Side-chain swaps in a nanobody against a Succinivibrionaceae HIT domain

A lysine projects from a helix of the target, a HIT domain from Succinivibrionaceae, and meets both an aromatic ring and an acidic side chain of the starting nanobody. A little farther along that helix, two alanines offer a small nonpolar surface. All structures and binding changes described here come from computation, not from laboratory measurement.

Target sequence: MSDCMYCEENDKLKSLMIKICDLSFSTLYLFKDQNHKGRCIVACKKHVNEIFELSDEERNMFFADVAKVAKAQKELFGANKINYGIFGDKMPHFHVHMVPKYEGALQWGGFFNDAGITPKHLSDEEYAALMDKIKAAVL

Starting nanobody: EVQLVESGGGLVQPGRSLTLSCAASGSIANVPFLGWYRQAPGKQRELVAAIVRTNKSYADSVKGRFTISRDNAKNSIYLQMNSLRPEDTALYYCARDVRESPYPLYWGQGTQVTVSS

Residues are numbered sequentially along each chain, without an antibody numbering scheme. Every swap is made in the binder, and each mutant is compared with the parent sequence, meaning the best design up to that point.

1. V52T changes a CDR2 valine that rests against the target's L76, A136 and A137. Computed binding goes down. Threonine keeps both alanines but loses L76, while neighboring binder contacts shift. The two side chains are similar in size, so the likely cost is a hydroxyl where this nonpolar patch prefers a methyl group.

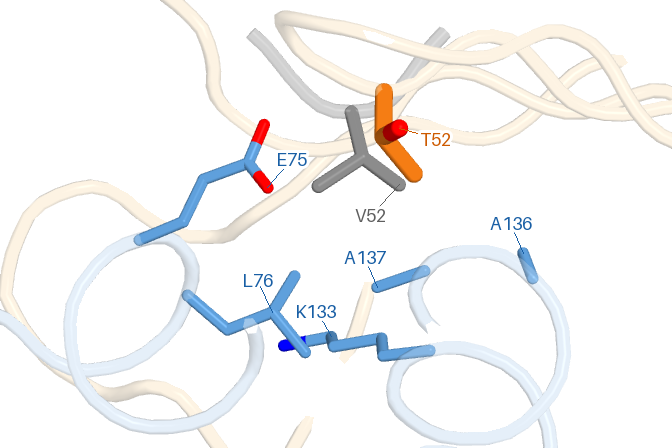
V52T is shown with the old side chain in gray, the new one in orange, and target residues including L76, A136 and A137 in blue. Each close-up shows one of several predicted models, with close polar atoms joined by dashes; a bond that most other predictions lack is treated as absent in the text.

2. V52D+E100R replaces the same valine along with a CDR3 glutamate that has no lasting target contact. The predicted effect is strongly negative. The model cannot place this mutant reliably. Burying a carboxylate against leucine and alanine would plausibly be costly, although the charge reversal in CDR3 may contribute.

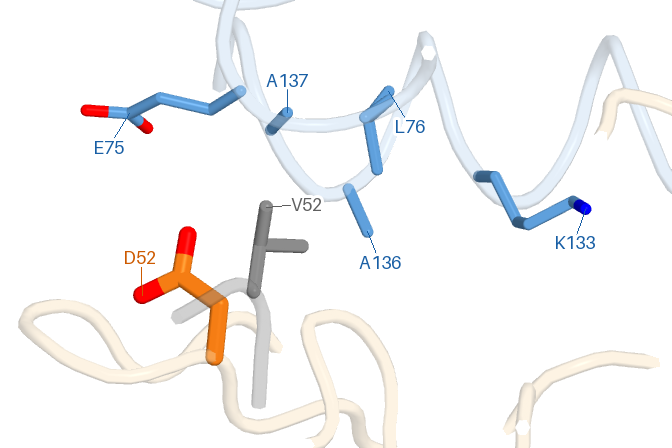
V52D appears beside target residues L76, A136 and A137.

3. R99P alters a CDR3 arginine that makes no persistent contact with the target. The mutant outperforms in silico and becomes the parent sequence. Proline does not engage the target either, so contacts do not explain the gain. Its ring restricts the backbone and may help hold the loop in a suitable shape.

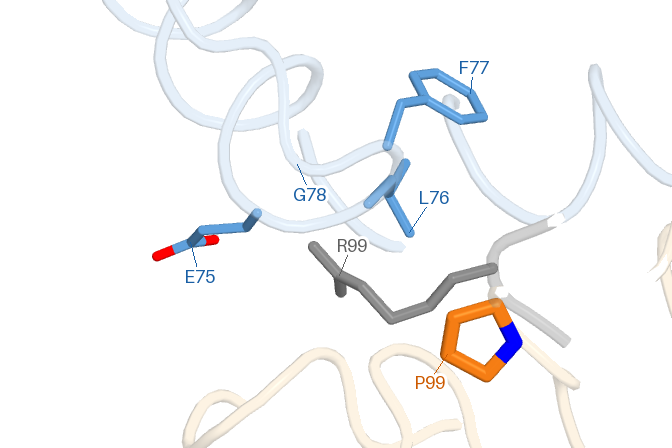
R99P is drawn with target residues E75, L76, F77 and G78.

4. D97Y exchanges the CDR3 aspartate that forms a salt bridge with the target's K133. By the model, this mutant is far less likely to bind. No dependable arrangement of the complex emerges. Tyrosine removes the charge that complements the lysine and adds considerable bulk, either of which could be responsible.

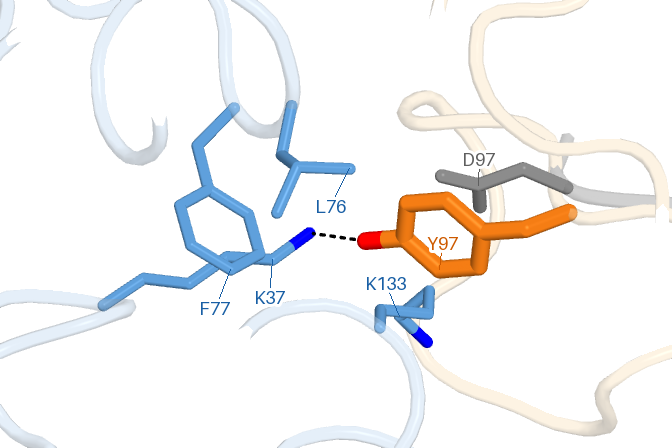
D97Y is shown with target residues K37, L76, F77 and K133.

5. F33L+P102E swaps the CDR1 phenylalanine lying against the target's K133 and a CDR3 proline that has no consistent partner in this parent sequence. Computed binding falls sharply. The binder's position becomes uncertain. A flat ring may cover the lysine's hydrocarbon stem better than a branched leucine does, but this mutant cannot separate the two swaps.

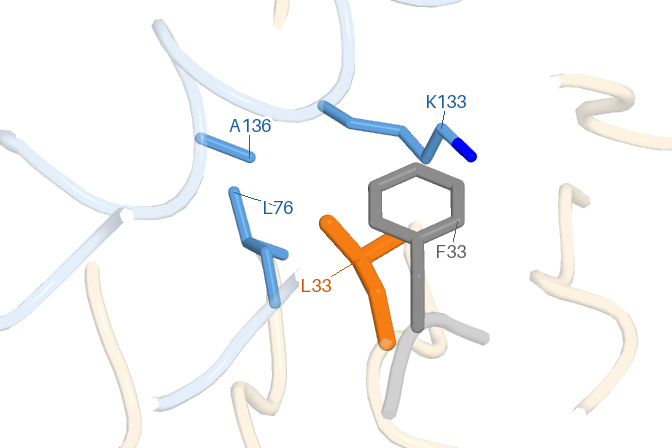
F33L appears with target residues L76, K133 and A136.

6. V52Y+R53H changes adjacent CDR2 residues: the valine on the nonpolar patch, and an arginine that leans on the target's E75 and hydrogen-bonds to its backbone. The pair is predicted to destabilize the complex severely. There is no trustworthy structure to inspect. Tyrosine may crowd the patch, and histidine may be too short to replace the arginine.

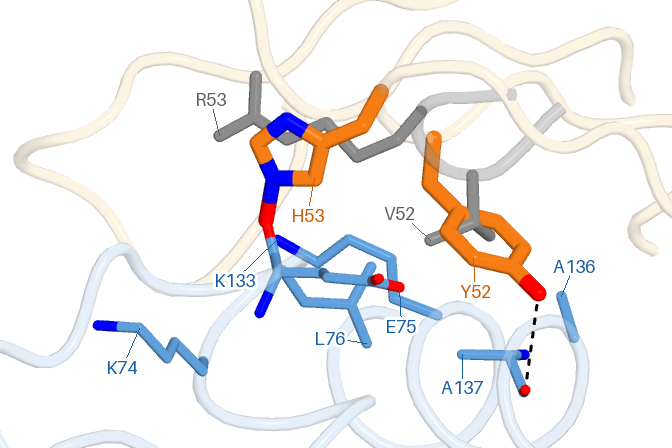
V52Y+R53H is drawn near target residues E75, L76, A136 and A137.

7. P32I+S57N replaces a CDR1 proline touching the target's L76 and a CDR2 serine that touches the target's A136 and hydrogen-bonds to its backbone. The mutant underperforms in silico by a wide margin. Isoleucine still meets L76, and asparagine keeps the hydrogen bond while resting on the target's L139. Elsewhere, the binder's Y37 loses its hydrogen bond to target D132, L47 moves from D132 to A136, and V52 leaves A136. This rearrangement may outweigh gains such as a salt bridge from binder R45 to D132.

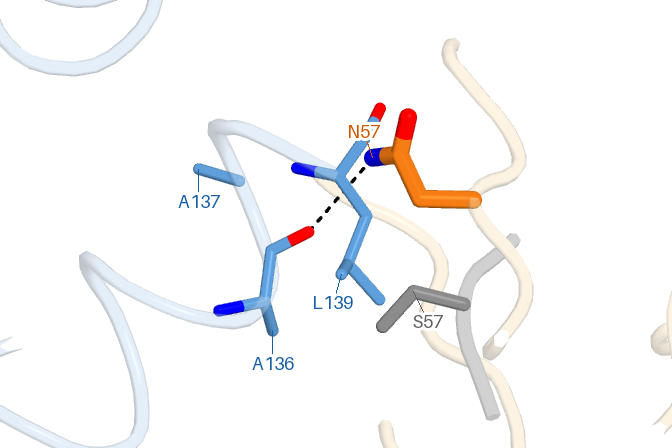
S57N is shown beside target residues A136, A137 and L139.

8. N55P+S57R alters a CDR2 asparagine that only grazes the target's E75, together with the serine on target A136. Computed binding is essentially unchanged, and neither swap is kept. Proline remains marginal, while arginine forms a salt bridge with E75, lies against A136 and L139, and hydrogen-bonds to the target backbone at A137 and L139. Losses may offset these additions: binder P32 leaves target L76, and the framework contacts around target D132 are reshuffled.

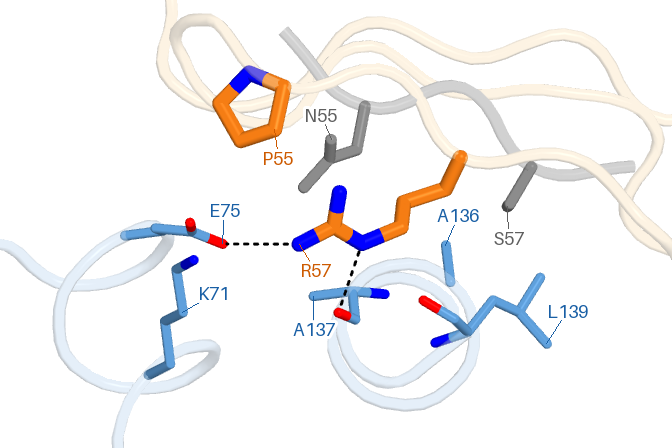
N55P+S57R appears with target residues E75, A136, A137 and L139.

9. F33R+P104Y exchanges the phenylalanine on the target's K133 and a CDR3 proline that brushes target E126 and K133. The predicted effect is large and negative. The model finds no convincing fit. Arginine would put positive charge beside the lysine, and tyrosine could disturb the loop, so the cause remains unresolved.

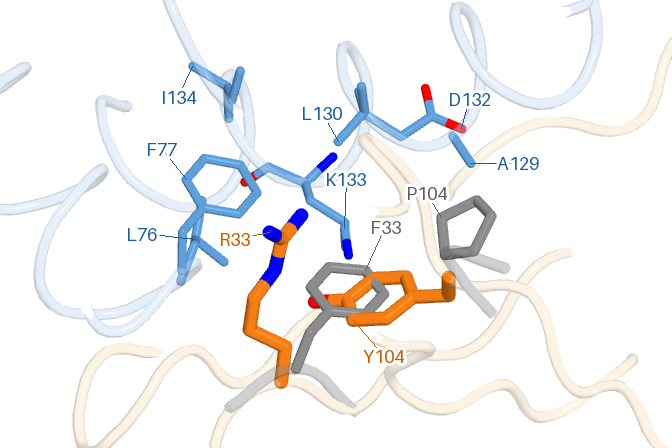
F33R+P104Y is laid onto the parent sequence's pose, with target residues including A129, L130, D132 and K133.

10. N55H+S101N changes the asparagine at the edge of target E75 and a CDR3 serine without a regular target partner. Computed binding goes up, and both swaps enter the parent sequence. Histidine rests on the target's A137 and hydrogen-bonds to the backbone of A136 and L139, while binder N101 forms no lasting contact. Holding the end of the helix is a plausible benefit, but neither swap is tested alone.

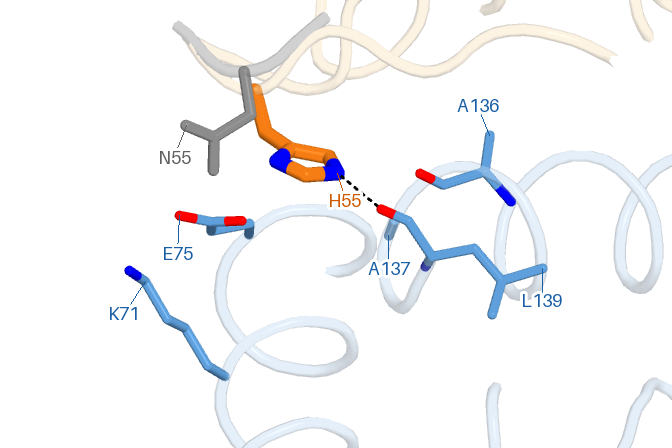
N55H is drawn with target residues E75, A136, A137 and L139.

11. D97P+P99K replaces the aspartate paired with target K133 and the CDR3 proline that has no stable target contact. The mutant is much less likely to bind, by the model. Neither new residue engages the target steadily, and the salt bridge is gone. Together with D97Y, this suggests that the charge matters, although moving a proline within the loop could also distort it.

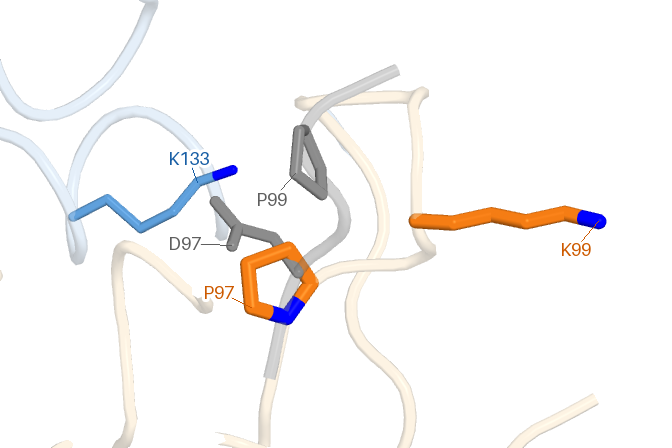
D97P+P99K is shown with the target's K133.

12. H55N+V98T reverts the histidine that meets target A136, A137 and L139, and changes a CDR3 valine with no persistent contact. The predicted effect is neutral, so the parent sequence stays. The restored asparagine merely skims the target's K71 and E75. Unless V98T compensates, the histidine's hydrogen bonds appear to add little, and S101N may have contributed to the earlier gain.

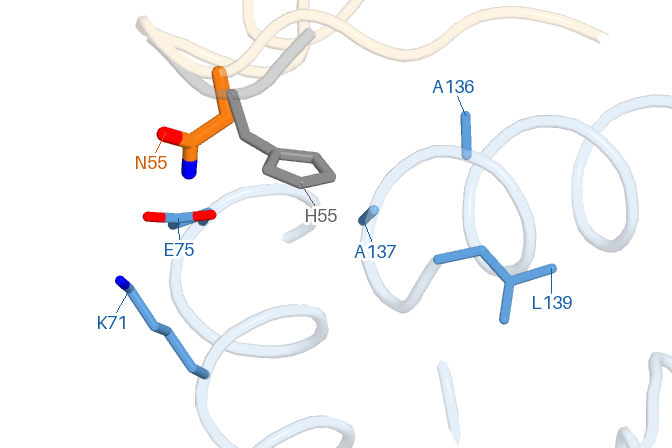
H55N appears among target residues K71, E75, A136, A137 and L139.

13. V52F+H55K swaps the valine on target L76, A136 and A137, and the histidine at the end of the target helix. In silico, the mutant greatly underperforms. Phenylalanine keeps the valine's partners and adds target E75, while lysine hydrogen-bonds to the target backbone at A137 and L139. However, binder P32 loses L76 and binder S57 no longer sits against A136. The larger ring may displace its neighbors, though a cost from the lysine cannot be excluded.

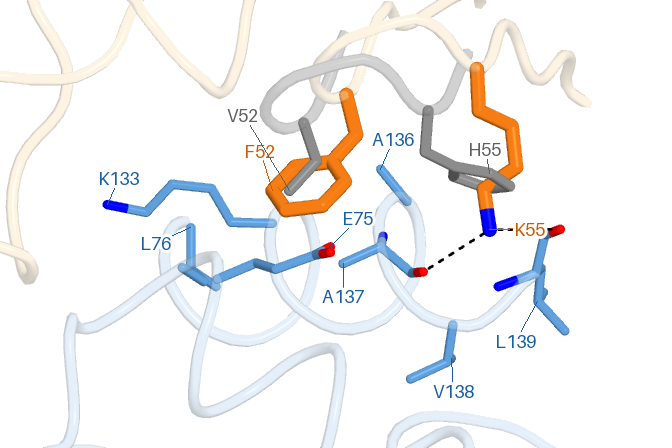
V52F+H55K is drawn with target residues E75, L76, A136, A137 and L139.

14. S57Y+P102E changes the serine on target A136 and a CDR3 proline that, in this parent sequence, touches target K37 and F77 and has a backbone hydrogen bond to K133. The pair is predicted to stabilize the complex and is carried forward. Tyrosine gives up the serine's hydrogen bond but covers both A136 and L139. Glutamate forms a salt bridge with target K120 and a backbone hydrogen bond to K37. Either broader nonpolar contact or the new charge pair could explain the gain. The result also makes F33L the likelier culprit in mutant 5.

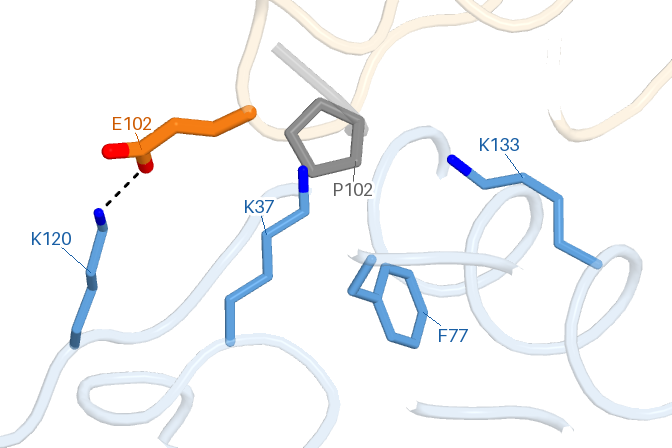
P102E is shown with target residues K37, F77, K120 and K133.

15. E102P reverts only the glutamate that contacts target K37 and K120. Computed binding stays about level, and the parent sequence retains E102. Proline regains its contacts with target K37, F77 and K133. The salt bridge therefore seems replaceable, which points to S57Y as the main source of the preceding improvement.

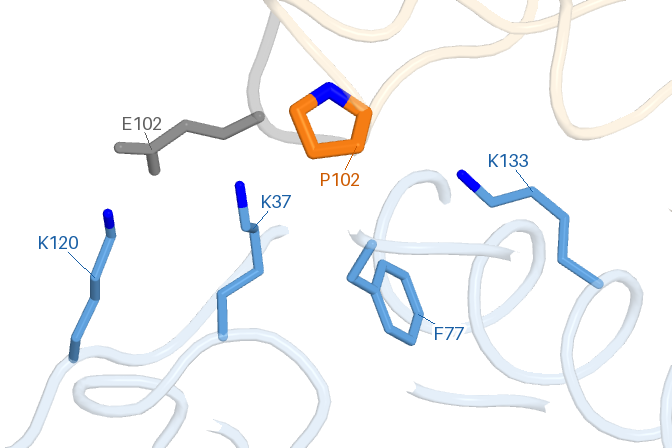
E102P appears with target residues K37, F77, K120 and K133.

The best design overall is mutant 14, which carries N55H+S57Y+R99P+S101N+P102E relative to the start. It far outperforms the starting nanobody in silico, and its interface is predicted with confidence.

Final sequence: EVQLVESGGGLVQPGRSLTLSCAASGSIANVPFLGWYRQAPGKQRELVAAIVRTHKYYADSVKGRFTISRDNAKNSIYLQMNSLRPEDTALYYCARDVPENEYPLYWGQGTQVTVSS

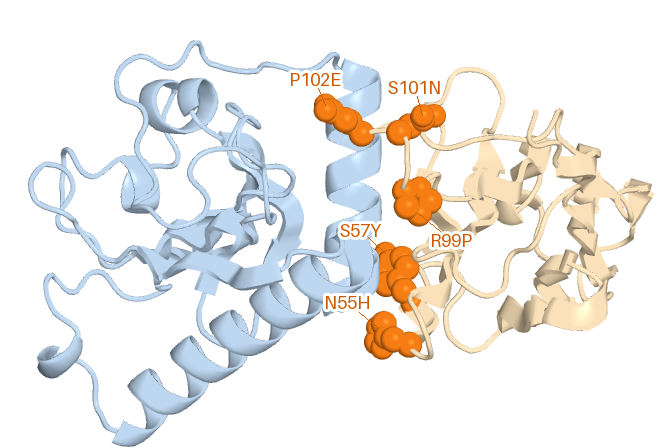
The whole final complex is shown with the target in pale blue, the binder in pale orange, and side chains that differ from the start as orange spheres.

The predictions favor a binder that meets the target's K133 with an acidic residue at 97 and an aromatic ring at 33, and that fits a compact nonpolar valine at 52 against target L76, A136 and A137. Around this center, binder P32 and R53 rest on target L76 and E75, respectively. Framework Y37 and L47 meet target D132, and CDR3 Y103 and L105 cover the surface around target L130 and A129, though these four binder positions are never varied.

Toward the edges, the model favors tyrosine at binder position 57, spanning target A136 and L139, and proline at 99, perhaps for loop shape. H55 and N101 are favored as a pair, while position 102 accepts glutamate or proline. The swaps to avoid are those that make position 52 polar and, on less direct evidence, those that enlarge it, replace F33 or remove the charge of D97. Added hydrogen bonds and salt bridges do not reliably raise computed binding, especially when established contacts are lost in exchange.